# Substitutions in a minibinder against a DUF1993 protein

The starting design is a helical minibinder of 91 residues, and its target is a bacterial DUF1993 domain-containing protein. How it sits on that target is uncertain, because the calculation cannot place it reliably. All the structures and binding outcomes described here are computed, and none is measured.

Target sequence: MLYDLTVVQFSKMLKNLNAIFDKAEAFAELKKVDMDVLLNSRLAADQFNLIRQVQIACDTAKVGVARLTGQLETAPKHDDSETTLAELRQRIASVLTYLEGFSEADFANAATIQISQPRWQGKYLTGYEFAIEHAIPNLYFHITTAYGILRHNGVEVGKKDYLGAMPYKAPIL

Starting design: SREQEFINLALEILKKNKRALVKMADFFNEMAKKGSDGAVEEVIRELKLTPEEEELSRRLLRLAKEKGLSYKEAYKILVEVVDDPPDEKQR

Modelled complex:
């Protein structure tokens, strides 16, 4: 259950983000726009730019799964030093590799694990509450915001790029 | 923890001026790239900080140094505060 909603879906969404960046590169080349302009763009003065949206999306996926499985201390470290698309793609690849290492068995206690952090001052969420109230919506928020920054700048992406391939089934005969 | 007083200041700033806190994350990210306190004036100029934002940057930097936080550690804390604020006191 939570394995499919996190490991599987977060991996799909991060792969979709990579494909969206393929279109952003094509756009930048066609329009002779420096990719750094897109990467440093933001939708509002009080929101993070595209680089940070991707960094946070990657962290949300990585840390979210690590917390749900009780493995936060062994999660790979990322130093938030990316300044280029190539570096962001390396970070996405690193997180995809990390997520690939999990199985359904790793989630055996995920729904009931107690999740806290220093900012919560002793308060906690169950793993189920953390997943549905925070990690899942936050991952989608940041990928959607990254999509929105690119679309606002004229990159030709749409809902299909965001959702990616659908697992349609053949009809029953 | 050595981070808690820095977190508390960041939360105070967030409550009053979220745009300023996002700019403070920008400030520490640029300081991390430059690698030394000698770059403070350059980074303030590059980011076009207002006088209020400059004052907040200097307060946060002073506190980070007092608590032994690196530029990257301070940056990470600020990003987390903006992205995952506490329950009822943040929007």
């Amino acid at each position: 259950m939570l394995y499919d909603l996190t490991v599987v879906q977060f991996s799909k969404m991060l792969k979709n983000l990579n494909a969206i960046f393929d279109k952003a590169e094509a756009f930048a080349e066609l329009k002779k726009v420096d990719m750094d302009v897109l990467l440093n763009s933001r939708l509002a003065a009080d929101q993070f730019n595209l680089i940070r949206q991707v960094q946070i999306a990657c962290d949300t996926a990585k840390v979210g799964v690590a917390r749900l499985t009780g493995q936060l201390e062994t999660a790979p470290k990322h130093d938030d030093s990316e300044t280029t698309l190539a570096e962001l793609r390396q970070r996405i690849a690193s997180v995809l590799t990390y997520l690939e290492g999990f199985s359904e068995a790793d989630f055996a206690n995920a729904a009931t694990i107690q999740i806290s952090q220093p900012r919560w001052q002793g308060k906690y969420l169950t793993g189920y509450e953390f997943a549905i109230e925070h990690a899942i919506p936050n991952l989608y928020f940041h990928i959607t915001t990254a999509y929105g920054i690119l679309r606002h700048n004229g990159v030709e992406v749409g809902k299909k790029d965001y959702l990616g391939a659908m697992p349609y089934k053949a009809p029953i005969l | 923890s050595r981070e808690q007083e820095f977190i508390n200041l960041a939360l105070e700033i967030l409550k009053k001026n979220k745009r300023a806190l996002v700019k403070m994350a920008d400030f520490f990210n640029e300081m991390a790239k430059k690698g030394s306190d000698g770059a403070v004036e350059e980074v303030i100029r590059e980011l076009k900080l207002t006088p209020e934002e400059e004052e907040l940057s200097r307060r946060l930097l002073r506190l980070a140094k007092e608590k032994g936080l690196s530029y990257k550690e301070a940056y990470k804390i600020l990003v987390e505060v903006v992205d995952d604020p506490p329950d009822e006191k943040q929007r």

Each design is made from the best design so far and compared with it. Substitutions are always in the binder, and they carry forward only when the prediction improves.

## Binder helices 5 and 1

What does isoleucine in place of Val79, in helix 5, do to predicted binding?

Result: Affinity is expected to stay about the same, so valine remains. Isoleucine is a similar branched, nonpolar residue with an extra carbon. Neither design has a reliable placement, so there are no contacts to compare.

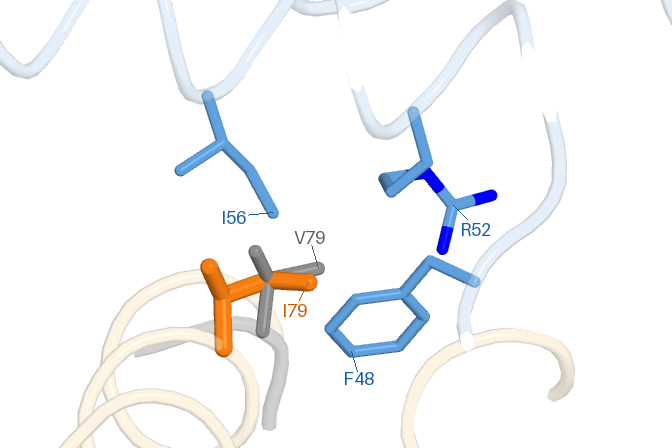
Isoleucine (orange) in place of Val79 (gray), with target residues Phe48, Arg52 and Ile56 in blue. The close-ups each come from a single predicted structure, whose polar contacts are dashed; the text follows the consensus of the predictions, so the two can differ.

How does phenylalanine in place of Val79 fare?

Result: It is predicted to weaken binding, and the starting design stands. An aromatic ring may be too bulky here, but the binder's position is still uncertain and no contacts confirm that idea.

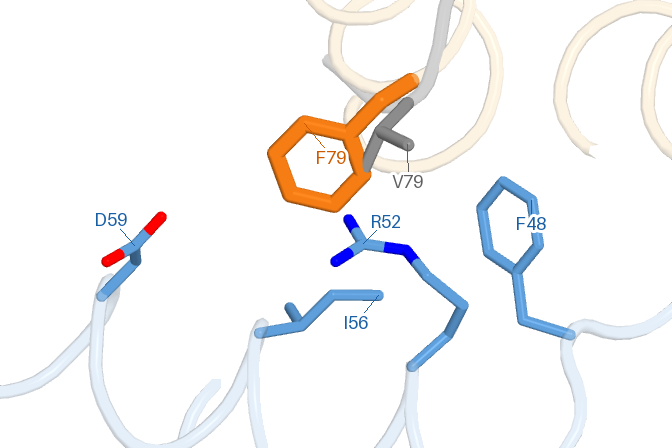
Phenylalanine in place of Val79, with the target's Phe48, Arg52, Ile56 and Asp59.

What happens with glutamate in place of Leu11, in helix 1?

Result: This substitution is expected to enhance affinity and is carried forward. The binder now takes a definite position, with Glu11 forming a salt bridge to the target's Arg119. Leucine cannot pair with a positive charge, so the new carboxylate plausibly helps orient the binder.

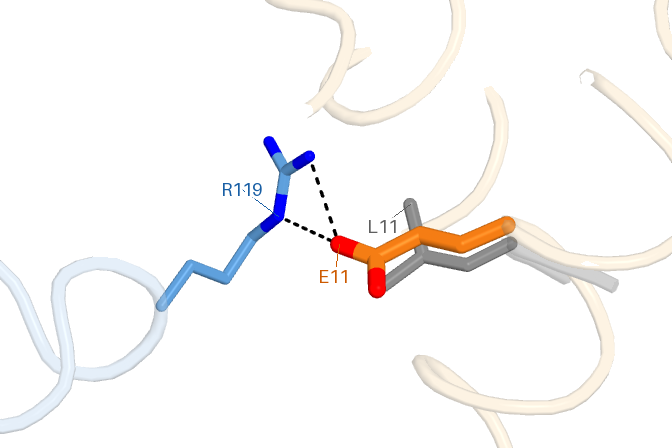
Glutamate in place of Leu11, with the target's Arg119.

## Binder helix 2, helix 5 and the loop beyond

What is the effect of alanine in place of Val22, in helix 2, together with glutamate in place of Lys72, in helix 5?

Result: The pair is strongly disfavored by the calculation. Val22 rests against the target's Asp46 and Phe48, and Lys72 forms a salt bridge with the target's Asp79. After the substitutions, the binder has no dependable placement. Lost nonpolar surface and a reversed charge are both plausible causes, and this design cannot separate them.

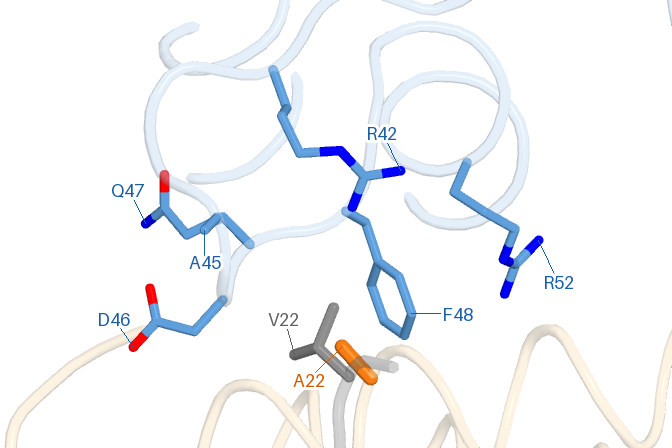
Alanine in place of Val22, with target residues including Arg42, Asp46 and Phe48.

Does serine in place of Lys33, in helix 2, change the prediction?

Result: Predicted binding is essentially unchanged, and lysine stays. Lys33 only grazes the target's Thr83, so little seems lost when serine makes no lasting contact. A salt bridge appears between binder Asp84 and target Arg119, without a net benefit.

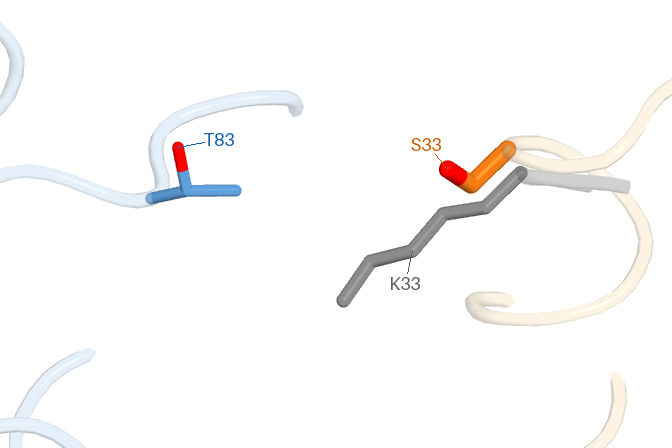
Serine in place of Lys33, with the target's Thr83.

How does helix 2 take glutamate in place of Ala25?

Result: It is expected to reduce affinity sharply. Ala25 lightly touches the target's Phe48, whereas the glutamate design cannot be placed reliably. The space beside that ring probably suits a small nonpolar group better than a long, charged one that needs water around it.

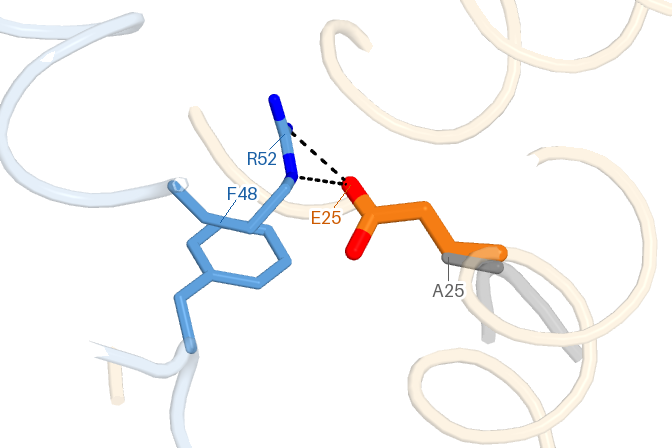
Glutamate in place of Ala25, with the target's Phe48 and Arg52.

What about tyrosine in place of Pro85, in the loop after helix 5?

Result: Tyrosine is expected to hurt. Pro85 just brushes the target's Arg119, yet replacing it leaves the binder's position uncertain. Since proline restricts the backbone, its value may lie more in shaping the loop than in that faint contact.

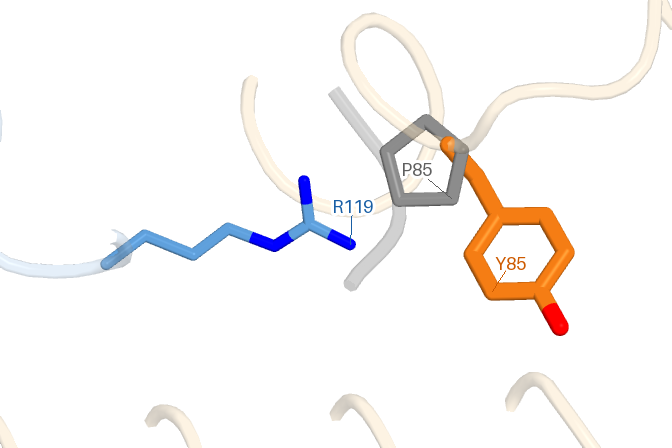
Tyrosine in place of Pro85, with the target's Arg119.

What follows from arginine in place of Lys23, in helix 2, along with phenylalanine in place of Lys72?

Result: Together they are predicted to strengthen binding greatly, and both join Glu11 in the best design so far. Lys23 has no persistent target contact, while Arg23 lies near the target's Arg42, a like charge. Phe72 lies against the target's Asp79, replacing the lysine's salt bridge with packing.

Elsewhere, binder Asn29 gains hydrogen bonds to target Arg52 and the backbone of target Asp80, and binder Lys33 settles against target Ser81. Binder Asp84 loses its hydrogen bond to target Gln117. The local changes do not obviously explain the gain. Closer seating of helix 2 may, but neither substitution can be credited alone.

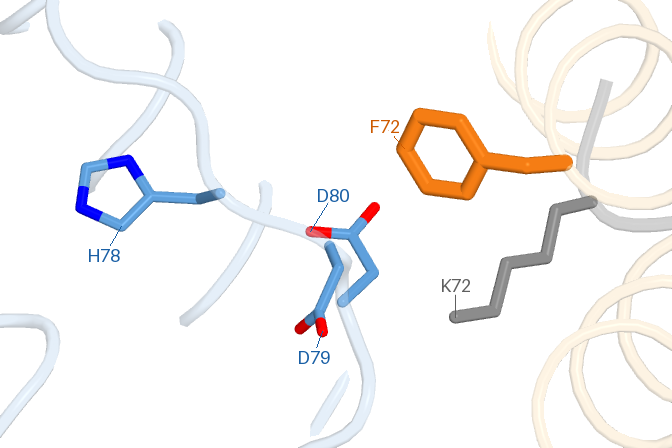
Phenylalanine in place of Lys72, with the target's His78, Asp79 and Asp80.

How does asparagine in place of Val22 compare?

Result: The calculation disfavors it heavily. Valine fits against the target's Asp46 and Phe48, but with asparagine no clear binding arrangement emerges. A polar amide is probably a poor partner for the ring. The earlier alanine design is also consistent with a need for nonpolar bulk here, though it includes another substitution.

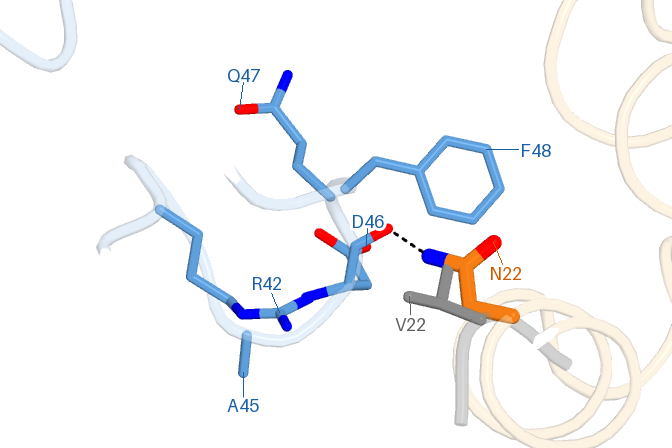
Asparagine in place of Val22, with target residues including Ala45, Asp46 and Phe48.

## Along binder helix 5 and into the loop

What do lysine in place of Tyr75 and phenylalanine in place of Val82, both in helix 5, do together?

Result: They are expected to reduce affinity. Tyr75 packs against and hydrogen bonds to the target's Arg52 and Asp80. Lys75 forms a salt bridge with that aspartate but brings positive charge close to the arginine. Phe82, like valine, contacts the target's Phe48.

Binder Glu80 loses contacts with target Gln117 and Arg119, although binder Asp84 gains contacts with target Arg119 and Trp120. Repulsion at position 75 or extra bulk at position 82 could be responsible for the outcome.

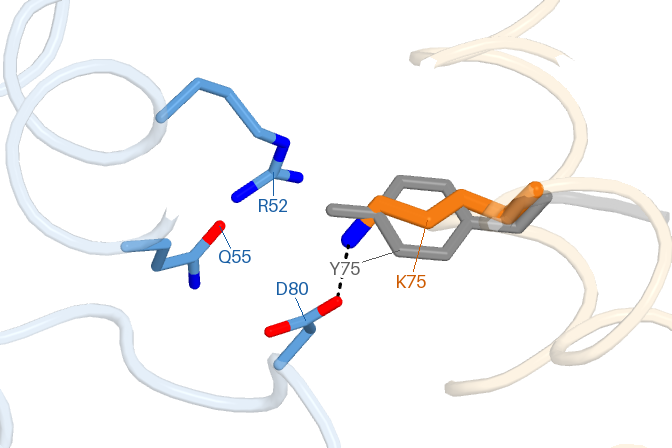
Lysine in place of Tyr75, with the target's Arg52, Gln55 and Asp80.

What is predicted for alanine in place of Val82?

Result: It is expected to hurt badly. Alanine still reaches the target's Phe48, but offers less surface. Binder Asn29 loses its hydrogen bonds to target Arg52 and Asp80, binder Lys33 leaves target Ser81, and binder Lys76 approaches the like-charged target Arg91. New contacts from the binder's Asp83 and Asp84 do not appear to compensate. Valine's bulk may help set how the whole binder sits.

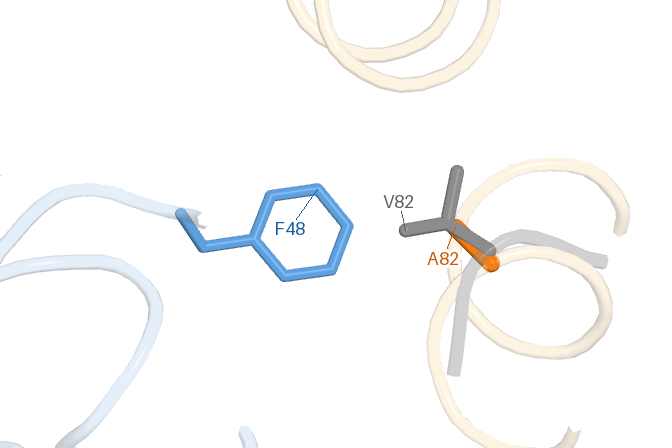
Alanine in place of Val82, with the target's Phe48.

How does histidine in place of Tyr75 fare?

Result: The calculation rates it about level, so tyrosine stays. Histidine, another polar ring, keeps the hydrogen bonds to the target's Arg52 and Asp80 and the packing on that aspartate, which may explain the tie. Packing on the arginine disappears, as does binder Asn29's hydrogen bond to it, at no evident cost.

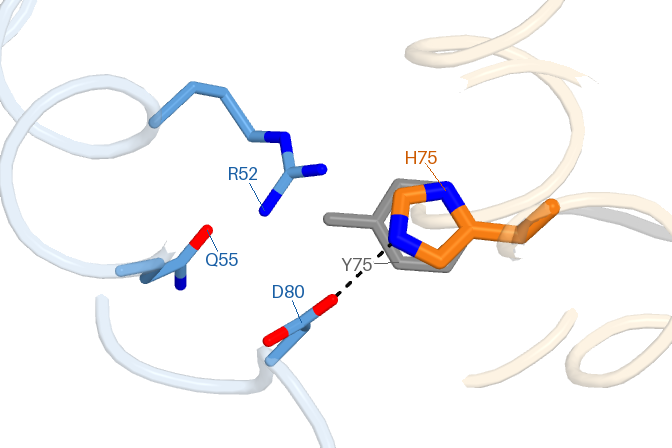
Histidine in place of Tyr75, with the target's Arg52, Gln55 and Asp80.

What happens in the loop with aspartate in place of Pro85?

Result: Aspartate is predicted to weaken binding. It replaces proline's light touch on the target's Arg119 with no stable contact, despite its complementary charge. That arginine also loses its salt bridge with binder Glu11 and its hydrogen bond with the backbone of binder Asp84, while binder Glu80 loses its hydrogen bond to target Gln117. As with tyrosine, a change in loop shape is a plausible cause.

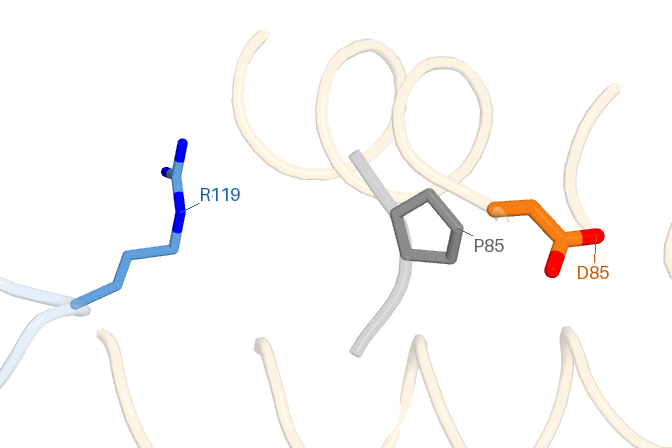
Aspartate in place of Pro85, with the target's Arg119.

What does aspartate in place of Tyr75 do?

Result: It is favored by the calculation and becomes part of the best design so far. The ring's packing and hydrogen bonds give way to a salt bridge with the target's Arg52, although Asp75 also sits near the negative target Asp80. Binder Asn29 now packs against target Arg52 instead of hydrogen bonding to it, and binder Lys76 nears target Arg91.

Pairing with the target's Arg52 appears to outweigh the nearby like charges. That reading fits the neutral histidine result and the disfavored design containing Lys75.

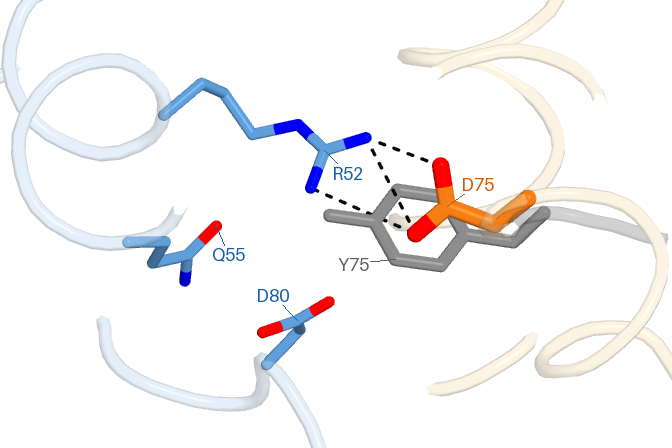
Aspartate in place of Tyr75, with the target's Arg52, Gln55 and Asp80.

What comes of tyrosine in place of Asp83, at the end of helix 5, with aspartate in place of Pro86, in the loop?

Result: This pair is expected to reduce affinity greatly. Asp83 hydrogen bonds to the target's Asn138 and His142. Tyrosine bonds to and packs against the asparagine but loses the histidine. Pro86 skims the target's Arg119, whereas Asp86 finds no consistent partner.

The binder's Asn29 also loses its contacts with target Arg52 and Asp80, and binder Lys33 leaves target Ser81. This suggests a shift in seating, which either substitution could cause.

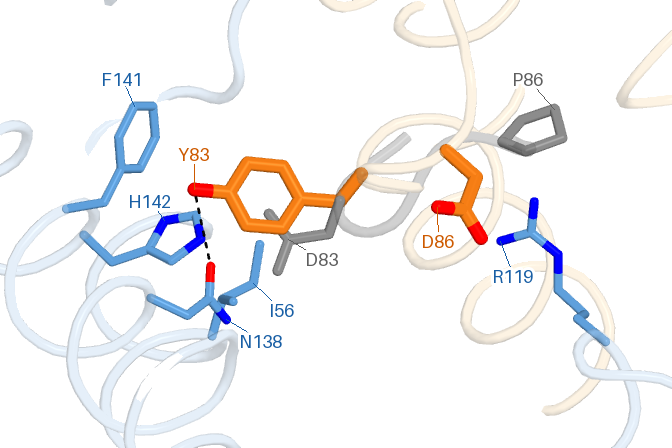
Tyrosine in place of Asp83 and aspartate in place of Pro86, with target residues including Arg119, Asn138 and His142.

How does proline in place of Asp83 compare?

Result: Proline is predicted to weaken binding severely, and the binder can no longer be placed with confidence. Its side chain cannot make aspartate's hydrogen bonds to the target's Asn138 and His142, and it may also distort the end of the helix.

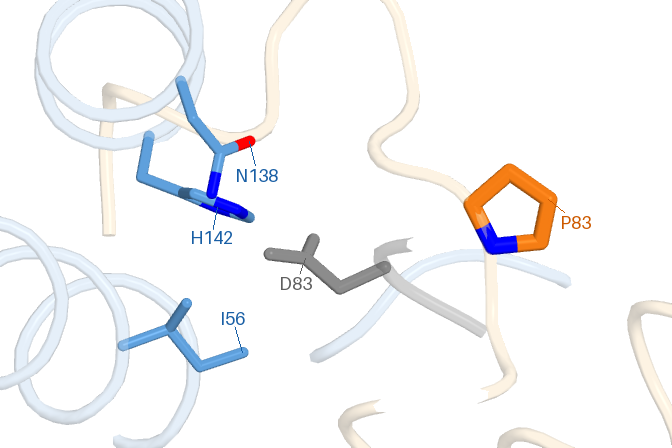
Proline in place of Asp83, laid onto the earlier design's pose, with the target's Ile56, Asn138 and His142.

## Binder helix 2 beside the target's Asp80 loop

What is the effect of glutamate in place of Asn29 together with asparagine in place of Lys33?

Result: The combination is strongly disfavored by the calculation. Glu29 keeps the packing on the target's Arg52 and adds a salt bridge to it, but loses asparagine's hydrogen bond to the backbone of target Asp80. Lys33 rests on the target's Ser81 and Thr83, whereas the shorter Asn33 scarcely reaches that loop. Binder Glu80 also loses its backbone hydrogen bond to target Arg119. A poorer fit to the loop may outweigh the salt bridge, though each substitution's share is unknown.

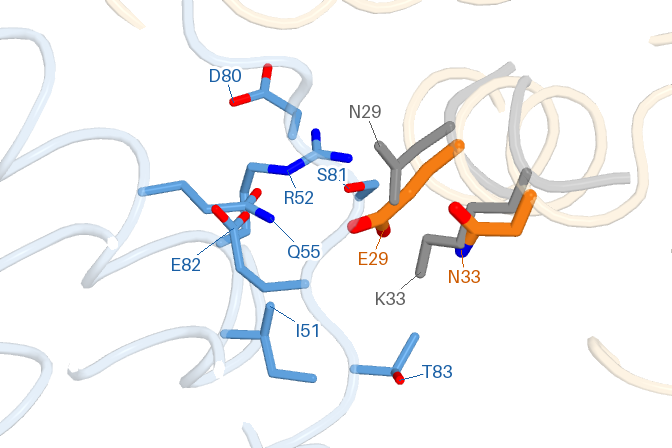
Glutamate in place of Asn29 and asparagine in place of Lys33, with target residues including Arg52, Asp80, Ser81 and Thr83.

What about glutamine in place of Asn29?

Result: Glutamine is expected to hurt, so asparagine stays. It still lies against the target's Arg52, but hydrogen bonds to target Gln55 instead of the backbone of target Asp80. The backbone of binder Ala25 also gains a hydrogen bond to target Arg52. Glutamine and glutamate are both a carbon longer than asparagine and both miss the bond to the loop, which suggests that length matters here.

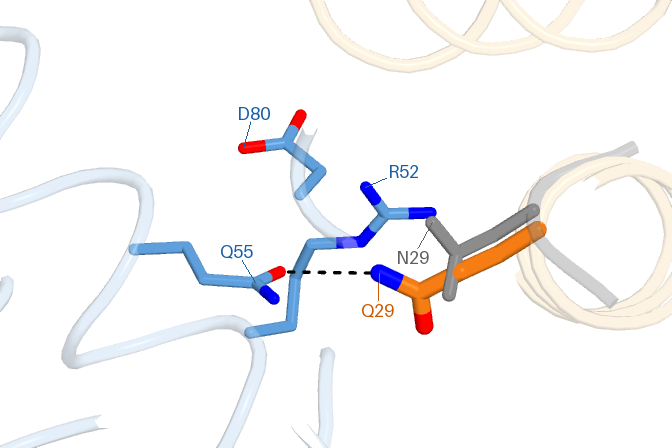
Glutamine in place of Asn29, with the target's Arg52, Gln55 and Asp80.

## The whole interface

The best design overall has glutamate in place of Leu11, arginine in place of Lys23, phenylalanine in place of Lys72 and aspartate in place of Tyr75. It is predicted to bind far more strongly than the starting design, and its interface is modelled with confidence.

Final design: SREQEFINLAEEILKKNKRALVRMADFFNEMAKKGSDGAVEEVIRELKLTPEEEELSRRLLRLAKEKGLSYFEADKILVEVVDDPPDEKQR

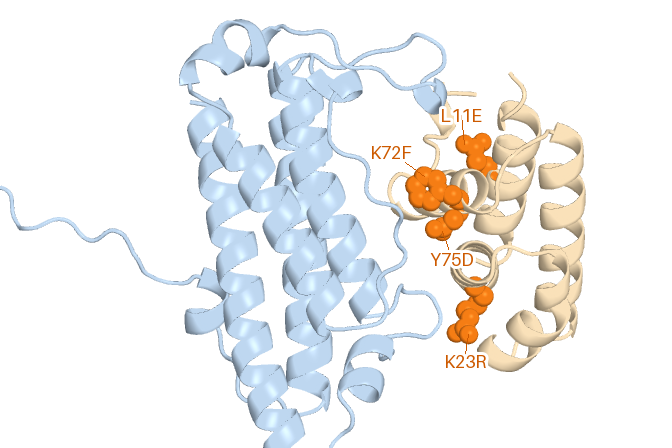
The whole final complex, with the target in pale blue, the binder in pale orange and the side chains that differ from the start as orange spheres.

The predictions favor a compact nonpolar patch over the target's Phe48, formed by the binder's Val22, Ala25, Val79 and Val82. Valine suits positions 22 and 82, alanine suits position 25, and isoleucine looks tolerable at position 79, though only in a design of uncertain placement.

Around that patch, they favor acidic binder residues facing target arginines: Glu11 with Arg119, Asp75 with Arg52, and Asp26, which is never varied, with Arg42. Short polar side chains suit binder positions 83 and 29, with aspartate bonding to the target's Asn138 and His142, and asparagine to the backbone of target Asp80. The binder's Lys33 and Phe72 lie along that same target loop, although Phe72 is supported only in combination with Arg23.

The calculations argue against a polar residue at binder position 22, a large charged one at 25, an aromatic ring at 79 or a smaller side chain at 82. They also disfavor lengthening Asn29, giving up the hydrogen bonds of Asp83, or replacing Pro85, even with a charge that seems to complement the target.